# Reading a nanobody interface with GFA

The target is GFA, a glutathione-dependent formaldehyde-activating protein from Alphaproteobacteria, possibly represented here by a single domain. The site combines strands rich in aromatic side chains, loops bearing arginines, and the chain's C-terminal tail.

Target sequence: MTEQLTGGCACGAVRYEADGEIEFSFNCHCRKCQQATGTGHSSAFAVATSQVQFHGEIREYKASSDNGAATYSGFCPTCGSPLTSRTERFPDRIYIHAATLDDPSHFSPAFTVFEEAAQPWDPPMKELEAAPR

Starting nanobody: QVQLVESGGGLVQPRGSLRLSCAASGFDDYLVKASWYRQAPGKEREMVSTIEASGGRTNYSDSVKGRFTISRDNAKNTVYLHMNSLKPEDTAVYYCNAIFLYDDPWGQGTQVTVSS

Backbone model:
Amino acid sequence: MTEQLTGGCACGAVRYEADGEIEFSFNCHCRKCQQATGTGHSSAFAVATSQVQFHGEIREYKASSDNGAATYSGFCPTCGSPLTSRTERFPDRIYIHAATLDDPSHFSPAFTVFEEAAQPWDPPMKELEAAPR
Amino acid sequence: QVQLVESGGGLVQPRGSLRLSCAASGFDDYLVKASWYRQAPGKEREMVSTIEASGGRTNYSDSVKGRFTISRDNAKNTVYLHMNSLKPEDTAVYYCNAIFLYDDPWGQGTQVTVSS
């Protein structure tokens, strides 16, 4: 039986349980992630959408893309905590921000994306390799 | 949209060698992991080998361990499966799969036939 992951927003209005395993974990330094989190990078893990259940309202900000499918940044409308990221292009996978975990030790990032967009005050972790593009 | 194209399959004698290639195009995304699967007639598709894009960690099914080697050429966005000491039970359609950040494409497959 796989250990269940749990987490939520700062105020408790949004909670989740994920029964599946983390597919992968990473840090992203792109500008959209910086703006969505208010930090120098996001830390997120991927789970199958079918393996996670959310309770409470998640509000989403839709980002338009010249590349096609919309992306959605999910957050708690009560406290503002960033929670999720997903794309119309691949609805079977959802990304959850690692800081929402009840036990953050489940998060172990394996790689970095958009390392070239990192701000000088928040350099990528030197132990992580950039994912190839 | 990322597309994967396999090549390098064919007919080979037992104990022979082949190199399969899986070339990716449409580089709008980040590769997380690449894999080779195979499906013999009447059997389910099974994992053969995986390679993580970061760190290059590899994994192999027990049936191919020591005989097959997966590798990646980052400059060419191509993943290879080097198959040595081939056996008739390796006969199958071999599929390339990749896990990208926002896409999990599959190739169309390439036939490998090891004569008996």
């Amino acid at each position: 039986m796989t250990e269940q992951l749990t987490g939520g927003c700062a105020c408790g209005a949004v909670r989740y349980e994920a029964d599946g395993e983390i597919e992968f974990s990473f840090n992203c330094h792109c500008r959209k992630c910086q703006q969505a989190t208010g930090t120098g990078h996001s830390s997120a893990f991927a789970v199958a959408t079918s393996q996670v259940q959310f309770h409470g309202e998640i509000r989403e900000y839709k980002a338009s893309s010249d590349n096609g499918a919309a992306t959605y940044s999910g957050f708690c409308p009560t406290c503002g905590s960033p929670l999720t990221s997903r794309t119309e292009r691949f609805p079977d996978r959802i990304y959850i921000h690692a800081a929402t975990l009840d036990d953050p030790s489940h998060f172990s990032p394996a790689f970095t994306v958009f390392e070239e967009a990192a701000q000088p005050w928040d350099p990528p972790m030197k132990e992580l390799e950039a994912a190839p593009r | 949209q990322v597309q994967l194209v396999e090549s390098g399959g064919g007919l080979v004698q037992p104990r022979g060698s082949l190199r399969l290639s899986c070339a990716a195009s449409g580089f709008d995304d980040y590769l997380v992991k690449a894999s080779w699967y195979r499906q013999a007639p009447g059997k389910e598709r099974e994992m053969v080998s995986t390679i993580e894009a970061s760190g290059g960690r590899t994994n192999y099914s027990d049936s191919v361990k020591g005989r097959f080697t997966i590798s990646r050429d980052n400059a060419k966005n191509t993943v290879y499966l080097h198959m040595n000491s081939l056996k008739p039970e390796d006969t199958a359609v071999y599929y390339c799969n990749a896990i990208f950040l926002y896409d999990d494409p599959w190739g169309q497959g390439t036939q490998v036939t090891v004569s008996s």

All structures and binding outcomes here come from computer prediction, not from measurement. Each variant is built on the best design so far, the incumbent, and compared with it. Replacements are always in the nanobody, whose binding loops are CDR1, CDR2 and CDR3. Numbering runs sequentially along each chain rather than following an antibody scheme.

## 1. What does Ile99→Val do in CDR3?

The prediction is essentially unchanged, so the starting design remains the incumbent. Isoleucine only grazes the target's Phe24 and Arg93, and valine, one carbon smaller, does the same.

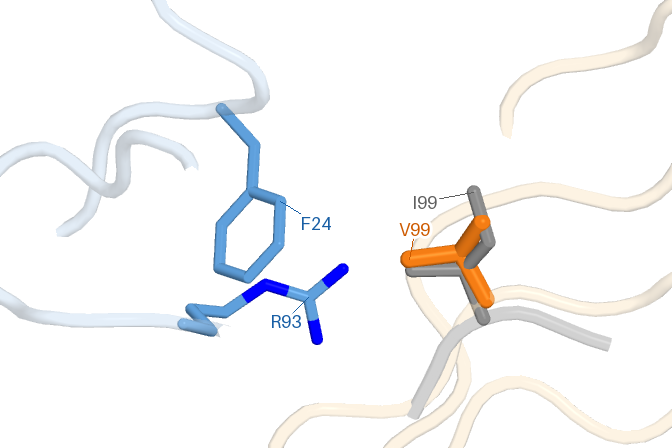
Ile99→Val beside target Phe24 and Arg93, with the old side chain gray, the new one orange and target residues blue. These views use one predicted model apiece and draw its polar contacts as dashes; some don't hold up in repeat predictions, and the text doesn't count them.

## 2. How does Asp29→Glu fare in CDR1?

The modelled interaction gets weaker, and the replacement is dropped. Both acids form a salt bridge with the target's Arg89, so the contacts do not explain the loss. Glutamate's longer, more flexible side chain may cost more to hold in place.

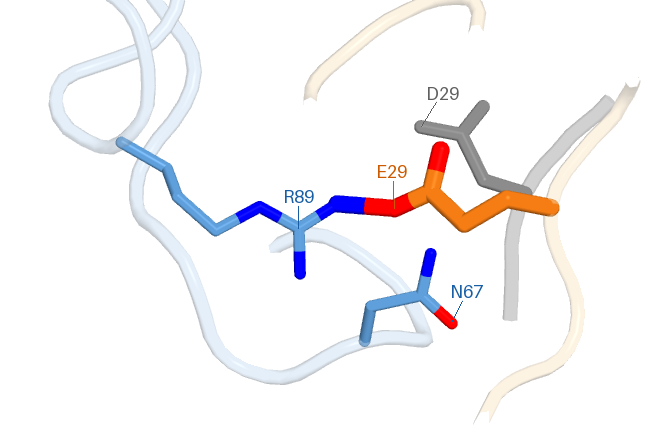
Asp29→Glu with target Asn67 and Arg89.

## 3. What comes of Ser54→Val + Ile99→Val + Tyr102→Val?

This variant comes out ahead in the prediction and becomes the incumbent. In CDR2, Ser54 only brushed the target, whereas valine rests against its Phe111, Glu129 and Ala131. In CDR3, Val99 now packs against target Phe24, and Val102 adds target Arg89 to the Thr87 contact that tyrosine made. The backbone of the binder's Leu101 also gains a hydrogen bond to target Arg93.

Closer nonpolar packing plausibly helps. No single replacement can take the credit, though Val99 alone made no difference.

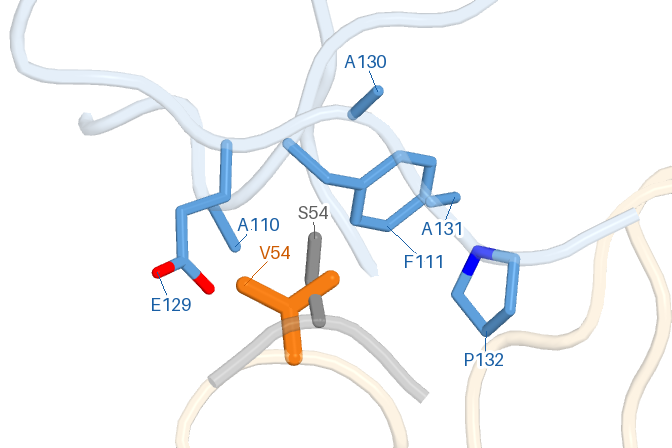
Ser54→Val among target Ala110, Phe111 and Glu129 through Pro132.

## 4. Where does Gly55→Asn + Leu101→Gln + Asp103→Gln lead?

The variant is far less likely to bind, by the model, which cannot place it reliably. In the incumbent, CDR2's Gly55 hardly meets the target, CDR3's Asp103 pairs with target Arg89, and Leu101 lies against target Phe24, Phe26 and Val113. A polar amide would suit that hydrophobic patch poorly, though the other replacements may contribute.

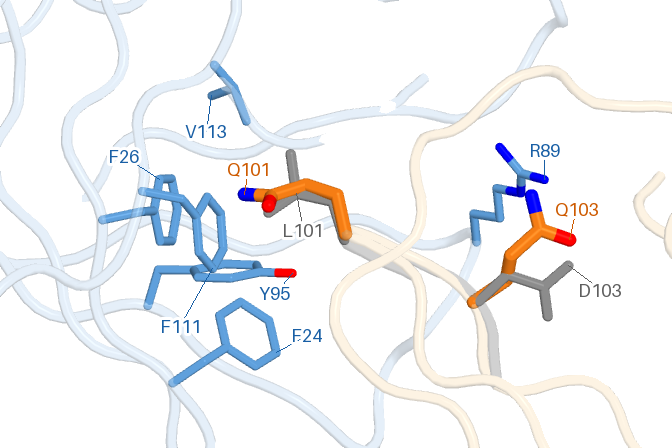
Leu101→Gln and Asp103→Gln laid onto the earlier pose, near target Phe24, Phe26, Arg89, Tyr95 and Val113.

## 5. What happens with Phe100→Leu in CDR3?

Leucine is expected to enhance affinity, and this variant takes over as the incumbent. Both residues hydrogen-bond to the target's Arg93 through the backbone, so the contacts leave the gain unexplained. Leucine may suit the loop's own shape better.

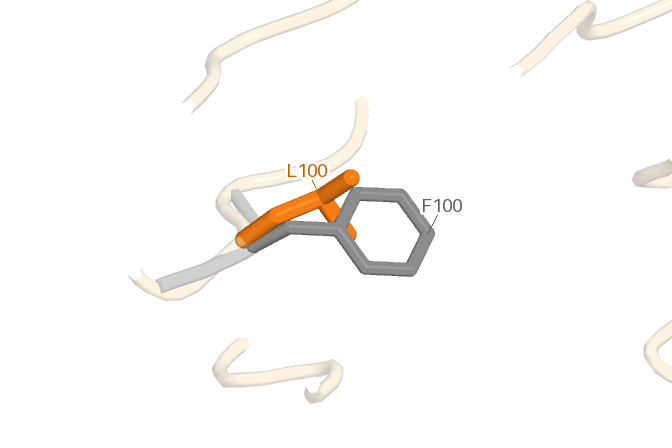
Phe100→Leu, with no target residue close enough to be drawn.

## 6. How does Asp29→Asn + Tyr30→Ile + Asp103→Gly compare?

It finishes about level in the prediction, and the incumbent stays. Position 29 now makes only glancing contact, as either residue. In CDR1, Tyr30 packs against target Val113, Phe114, Ala131 and Arg133 and hydrogen-bonds to the Phe114 backbone; isoleucine keeps only Val113 and Arg133. The binder's Leu31, Leu101 and Val102 each lose a contact too.

Meanwhile, Gly103 makes a backbone hydrogen bond to target Arg93, which aspartate only grazed. Gains and losses may be cancelling.

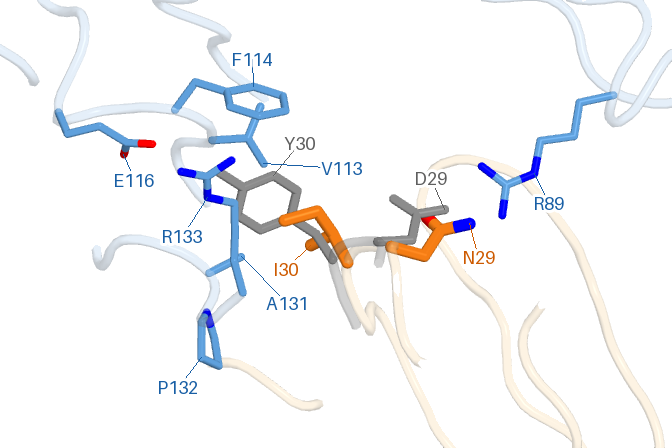
Tyr30→Ile and Asp29→Asn near target Arg89, Val113, Phe114, Ala131 and Arg133.

## 7. What follows from Asp28→Thr + Tyr30→Gln + Val54→Ser?

The modelled interaction gets much weaker, so none is kept. In CDR1, Asp28 holds a salt bridge to target Arg89, which threonine trades for packing against Arg133. Gln30 loses both of tyrosine's contacts with target Phe114. Ser54 hydrogen-bonds to the backbone of target Ala110 but gives up valine's packing. Reduced nonpolar contact is a plausible cause, although the three effects cannot be separated.

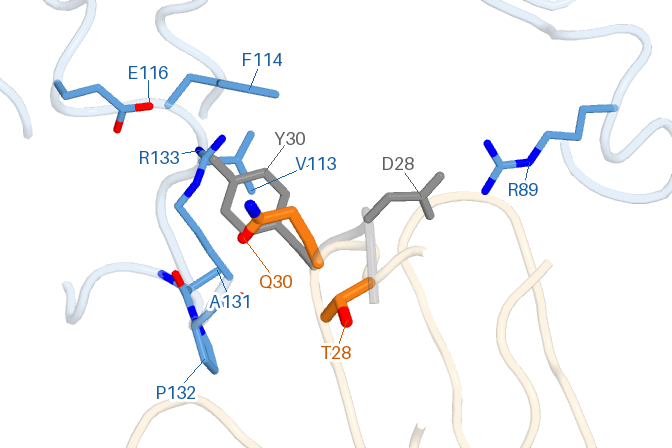
Tyr30→Gln and Asp28→Thr near target Arg89, Val113, Phe114, Ala131 and Arg133.

## 8. What does Tyr30→Val do on its own?

It is far inferior by the score and is set aside. Valine still touches target Val113 and Arg133 but loses Phe114, Ala131 and the hydrogen bond. The binder's Leu101 also slips off Val113.

Tyrosine's long ring and hydroxyl appear to tie this stretch of the target to its tail. Isoleucine lost the same contacts in variant 6, where the accompanying replacements may have compensated.

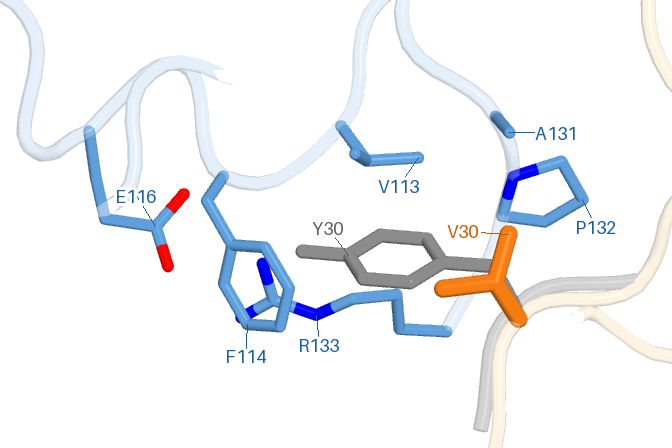
Tyr30→Val with target Val113, Phe114, Glu116 and Ala131 through Arg133.

## 9. How does Leu31→His + Ala53→Arg + Val102→Ile turn out?

It falls far behind in the prediction, with no dependable bound arrangement, and the incumbent stands. Beforehand, CDR1's Leu31 forms a backbone-to-backbone hydrogen bond with target Pro132, CDR2's Ala53 packs against the same proline, and Val102 meets target Thr87 and Arg89. A long, charged arginine might disturb the fit around Pro132, but the cause is unresolved.

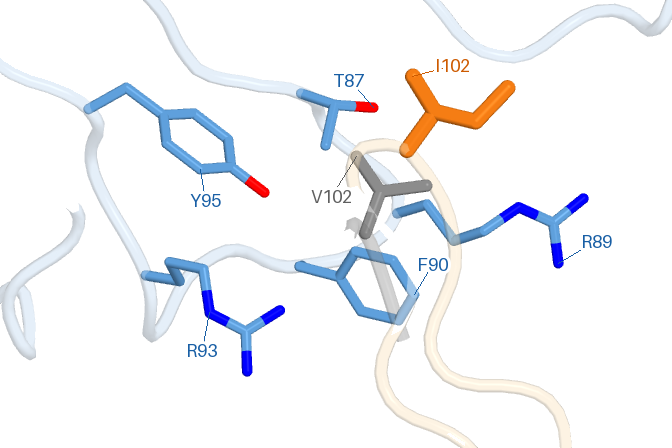
Val102→Ile near target Thr87, Arg89, Phe90, Arg93 and Tyr95.

## 10. What is the effect of Val32→Gly in CDR1?

Glycine is expected to reduce affinity sharply, and no convincing complex emerges, so valine stays. Val32 sits against the target's Phe24 and Phe111. Removing its side chain probably leaves a gap beside those rings and may also loosen the loop.

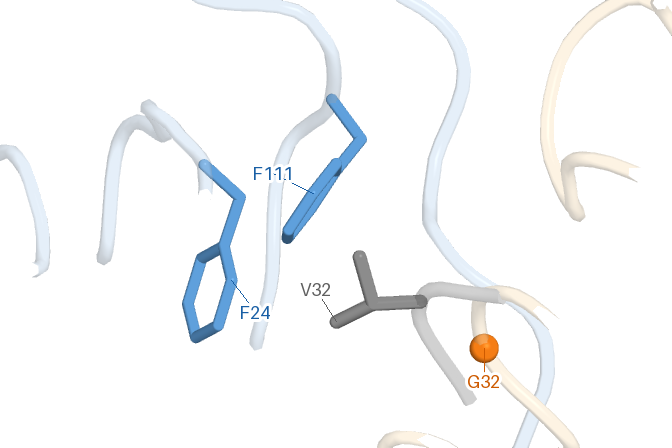
Val32→Gly laid onto the earlier pose, beside target Phe24 and Phe111.

## 11. And what about Val32→Tyr?

The modelled interaction gets weaker, though less so than with glycine, and valine again stays. Tyrosine still packs against both target phenylalanines, but the binder's Asp28 loses its bridge to Arg89 and its Leu101 loses Val113. The bulky ring may shift the binder. Together, the two variants suggest a space suited to a compact hydrophobic side chain.

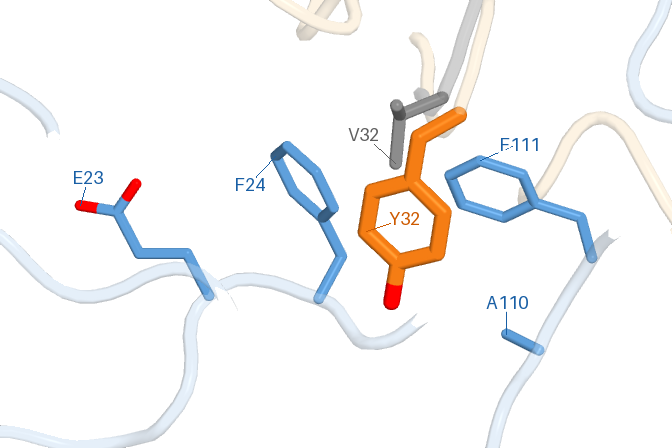
Val32→Tyr with target Glu23, Phe24, Ala110 and Phe111.

## 12. What results from Ala53→Phe + Leu100→Asp + Leu101→Asp?

The model rates binding as much less likely and settles on no trustworthy placement, so all three are discarded. The incumbent's two leucines make backbone hydrogen bonds to target Arg93, and Leu101 makes another to Tyr95 while covering the hydrophobic patch. Burying a carboxylate there should be costly, echoing variant 4. Still, Asp100 or a bulky Phe53 beside target Pro132 could share responsibility.

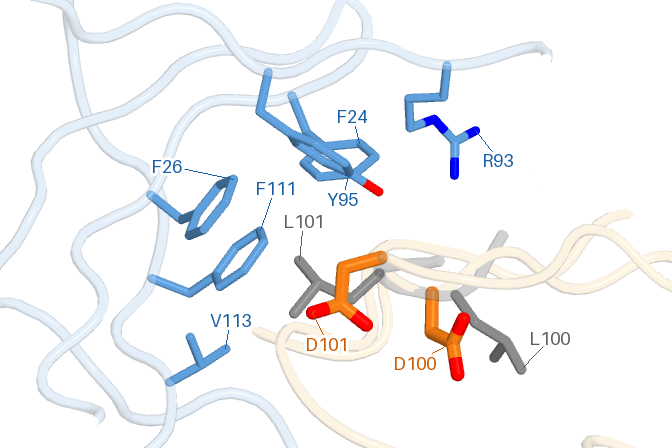
Leu101→Asp and Leu100→Asp laid onto the earlier pose, near target Phe24, Phe26, Arg93, Tyr95 and Val113.

## 13. Where does Asp29→Tyr + Ala53→Met + Asp104→Glu land?

It lands behind the incumbent in the prediction and is not kept. Tyr29 gains hydrogen bonds to target Asn67 and Arg89, and packs against the latter. Met53 keeps alanine's contact with target Pro132, which the binder's framework Asn74 now also touches.

In CDR3, Glu104 retains aspartate's packing on target Phe90 and salt bridge to Arg93, but comes close to the target's Glu23. Repulsion between these acids may outweigh the added contacts, though no variant isolates it.

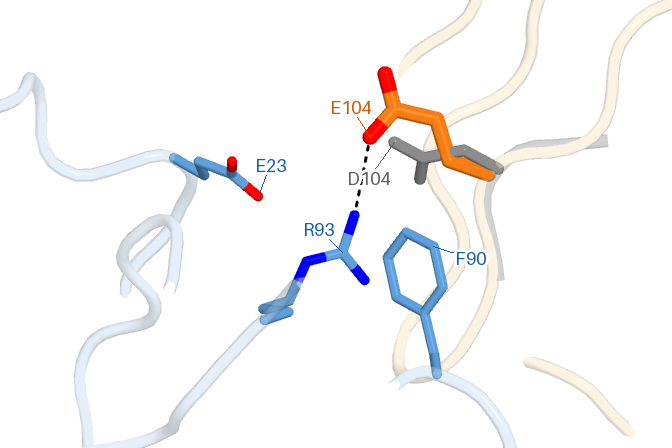
Asp104→Glu with target Glu23, Phe90 and Arg93.

## 14. What does Asp28→Ser + Val102→Tyr + Asp104→Ser bring?

Predicted binding hardly moves, leaving the incumbent in place. The serines give up the salt bridges to target Arg89 and Arg93, although Ser104 still rests on Phe90. Tyr102 packs against target Tyr95 instead of Thr87 and Arg89. The bridges may be worth little, as is common where water competes for the charges.

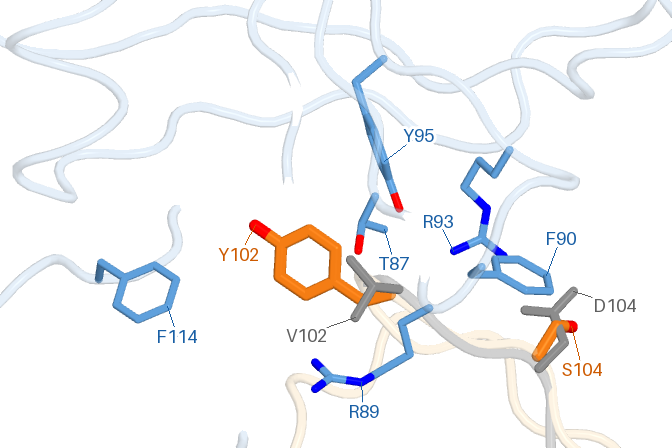
Val102→Tyr and Asp104→Ser near target Thr87, Arg89, Phe90, Arg93 and Tyr95.

## 15. How does Val54→Glu + Val102→Tyr + Asp104→Glu perform?

The variant is greatly inferior by the score, and the incumbent holds. Glu54 exchanges valine's packing for a negative charge near the target's Glu129, and the binder's Leu31 loses its hydrogen bond to Pro132. Tyr102 only skims the surface, while Glu104 keeps aspartate's contacts. Repulsion at position 54 is a reasonable suspect, since the other two replacements each appeared in variants that fared less badly.

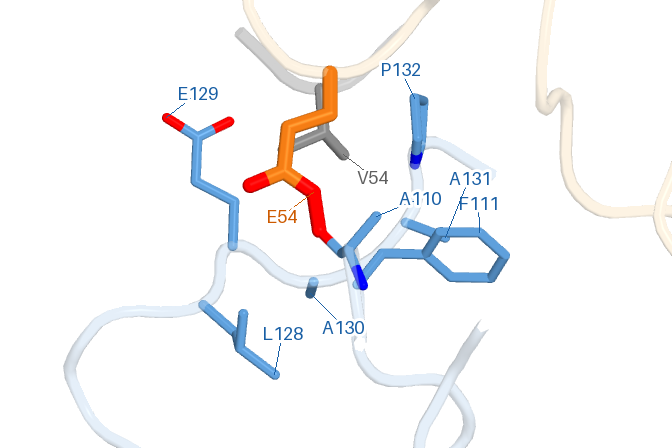
Val54→Glu among target Ala110, Phe111 and Leu128 through Pro132.

## 16. What happens with Asp103→Pro?

The modelled interaction becomes far weaker, and proline is rejected. Aspartate only brushes target Phe90 and Arg93, and proline brushes Phe90 alone. The binder's Asp28 also loses its bridge to Arg89, but variant 14 tolerated that. Proline restricts backbone angles and lacks an amide hydrogen, so it may distort CDR3.

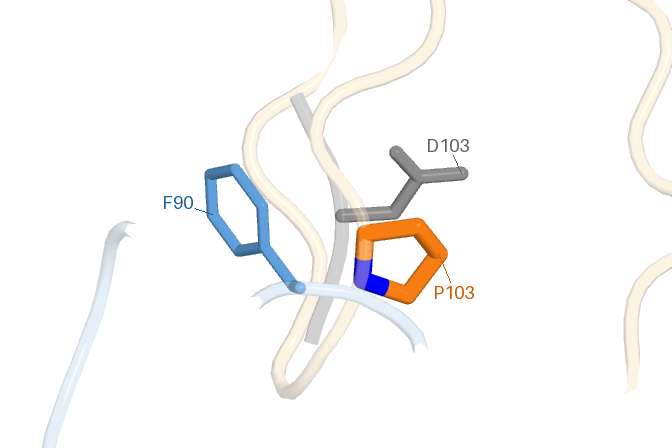
Asp103→Pro beside target Phe90.

## 17. How does Asp103→Gly fare by itself?

It comes out ahead in the prediction and becomes the incumbent. Glycine grazes target Phe90 and Arg93 just as aspartate did, and the binder's Asp28 loses its bridge to Arg89, so the contacts do not account for the gain. Given proline's result, CDR3 may benefit from backbone freedom here. Such a benefit could also have offset the losses in variant 6.

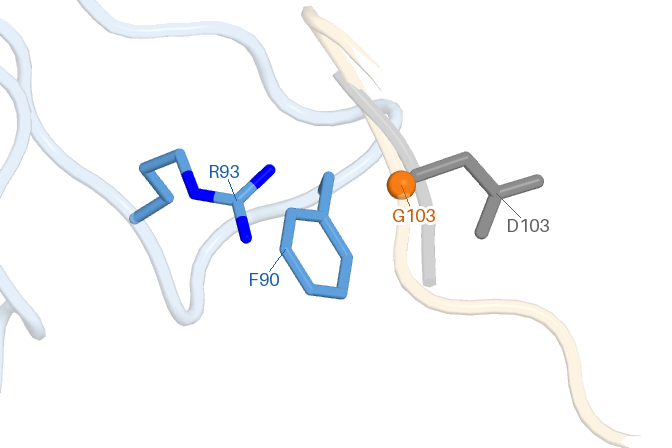
Asp103→Gly with target Phe90 and Arg93.

## 18. What does Asp104→Ser do alone?

Expected affinity stays about the same, and the incumbent keeps its aspartate. Serine preserves the packing against target Phe90 while losing the salt bridge to Arg93. As in variant 14, that charge pair seems dispensable.

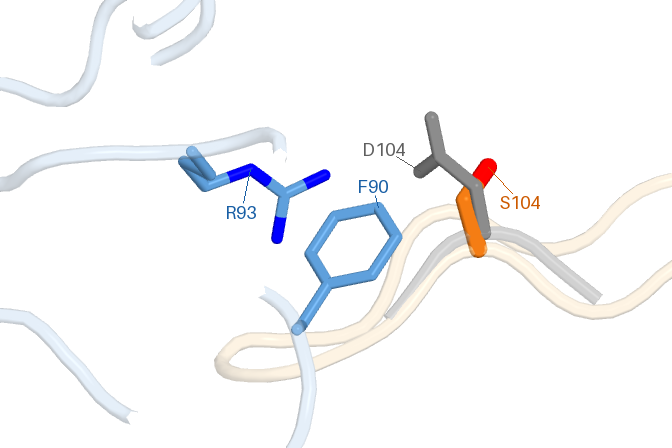
Asp104→Ser with target Phe90 and Arg93.

## What the predictions favor for this target

The best design overall is variant 17, carrying Ser54→Val + Ile99→Val + Phe100→Leu + Tyr102→Val + Asp103→Gly. Its interface is modelled with confidence, and it is far more likely to bind, by the model, than the starting nanobody.

Final sequence: QVQLVESGGGLVQPRGSLRLSCAASGFDDYLVKASWYRQAPGKEREMVSTIEAVGGRTNYSDSVKGRFTISRDNAKNTVYLHMNSLKPEDTAVYYCNAVLLVGDPWGQGTQVTVSS

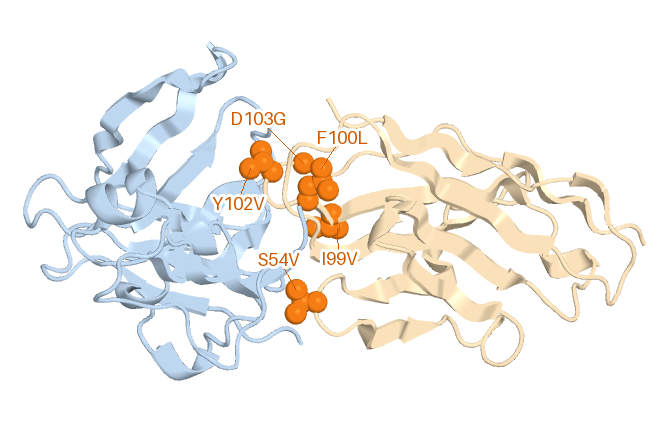
The final complex, with the target pale blue, the binder pale orange and side chains that differ from the start as orange spheres.

The predictions favor well-fitted hydrophobic contact. The clearest cases are the binder's Tyr30, spanning target Val113, Phe114, Ala131 and Arg133, and its compact Val32, against target Phe24 and Phe111. Binder Leu101 on the Phe24, Phe26 and Val113 patch and Val54 beside Phe111 also look important, though they were changed only in combinations.

Backbone hydrogen bonds complete the interface, from binder Leu31 to target Pro132, from Leu100 and Leu101 to Arg93, and from Leu101 to Tyr95. Within CDR3, the model prefers leucine at 100 and flexible glycine at 103, while the salt bridges from binder Asp28 and Asp104 appear optional.

The predictions argue against valine at 30, glycine or a large ring at 32, glutamate at 29 and proline at 103. More tentatively, they discourage polar residues at 101, large ones at 53, and acids that approach the target's Glu129 or Glu23.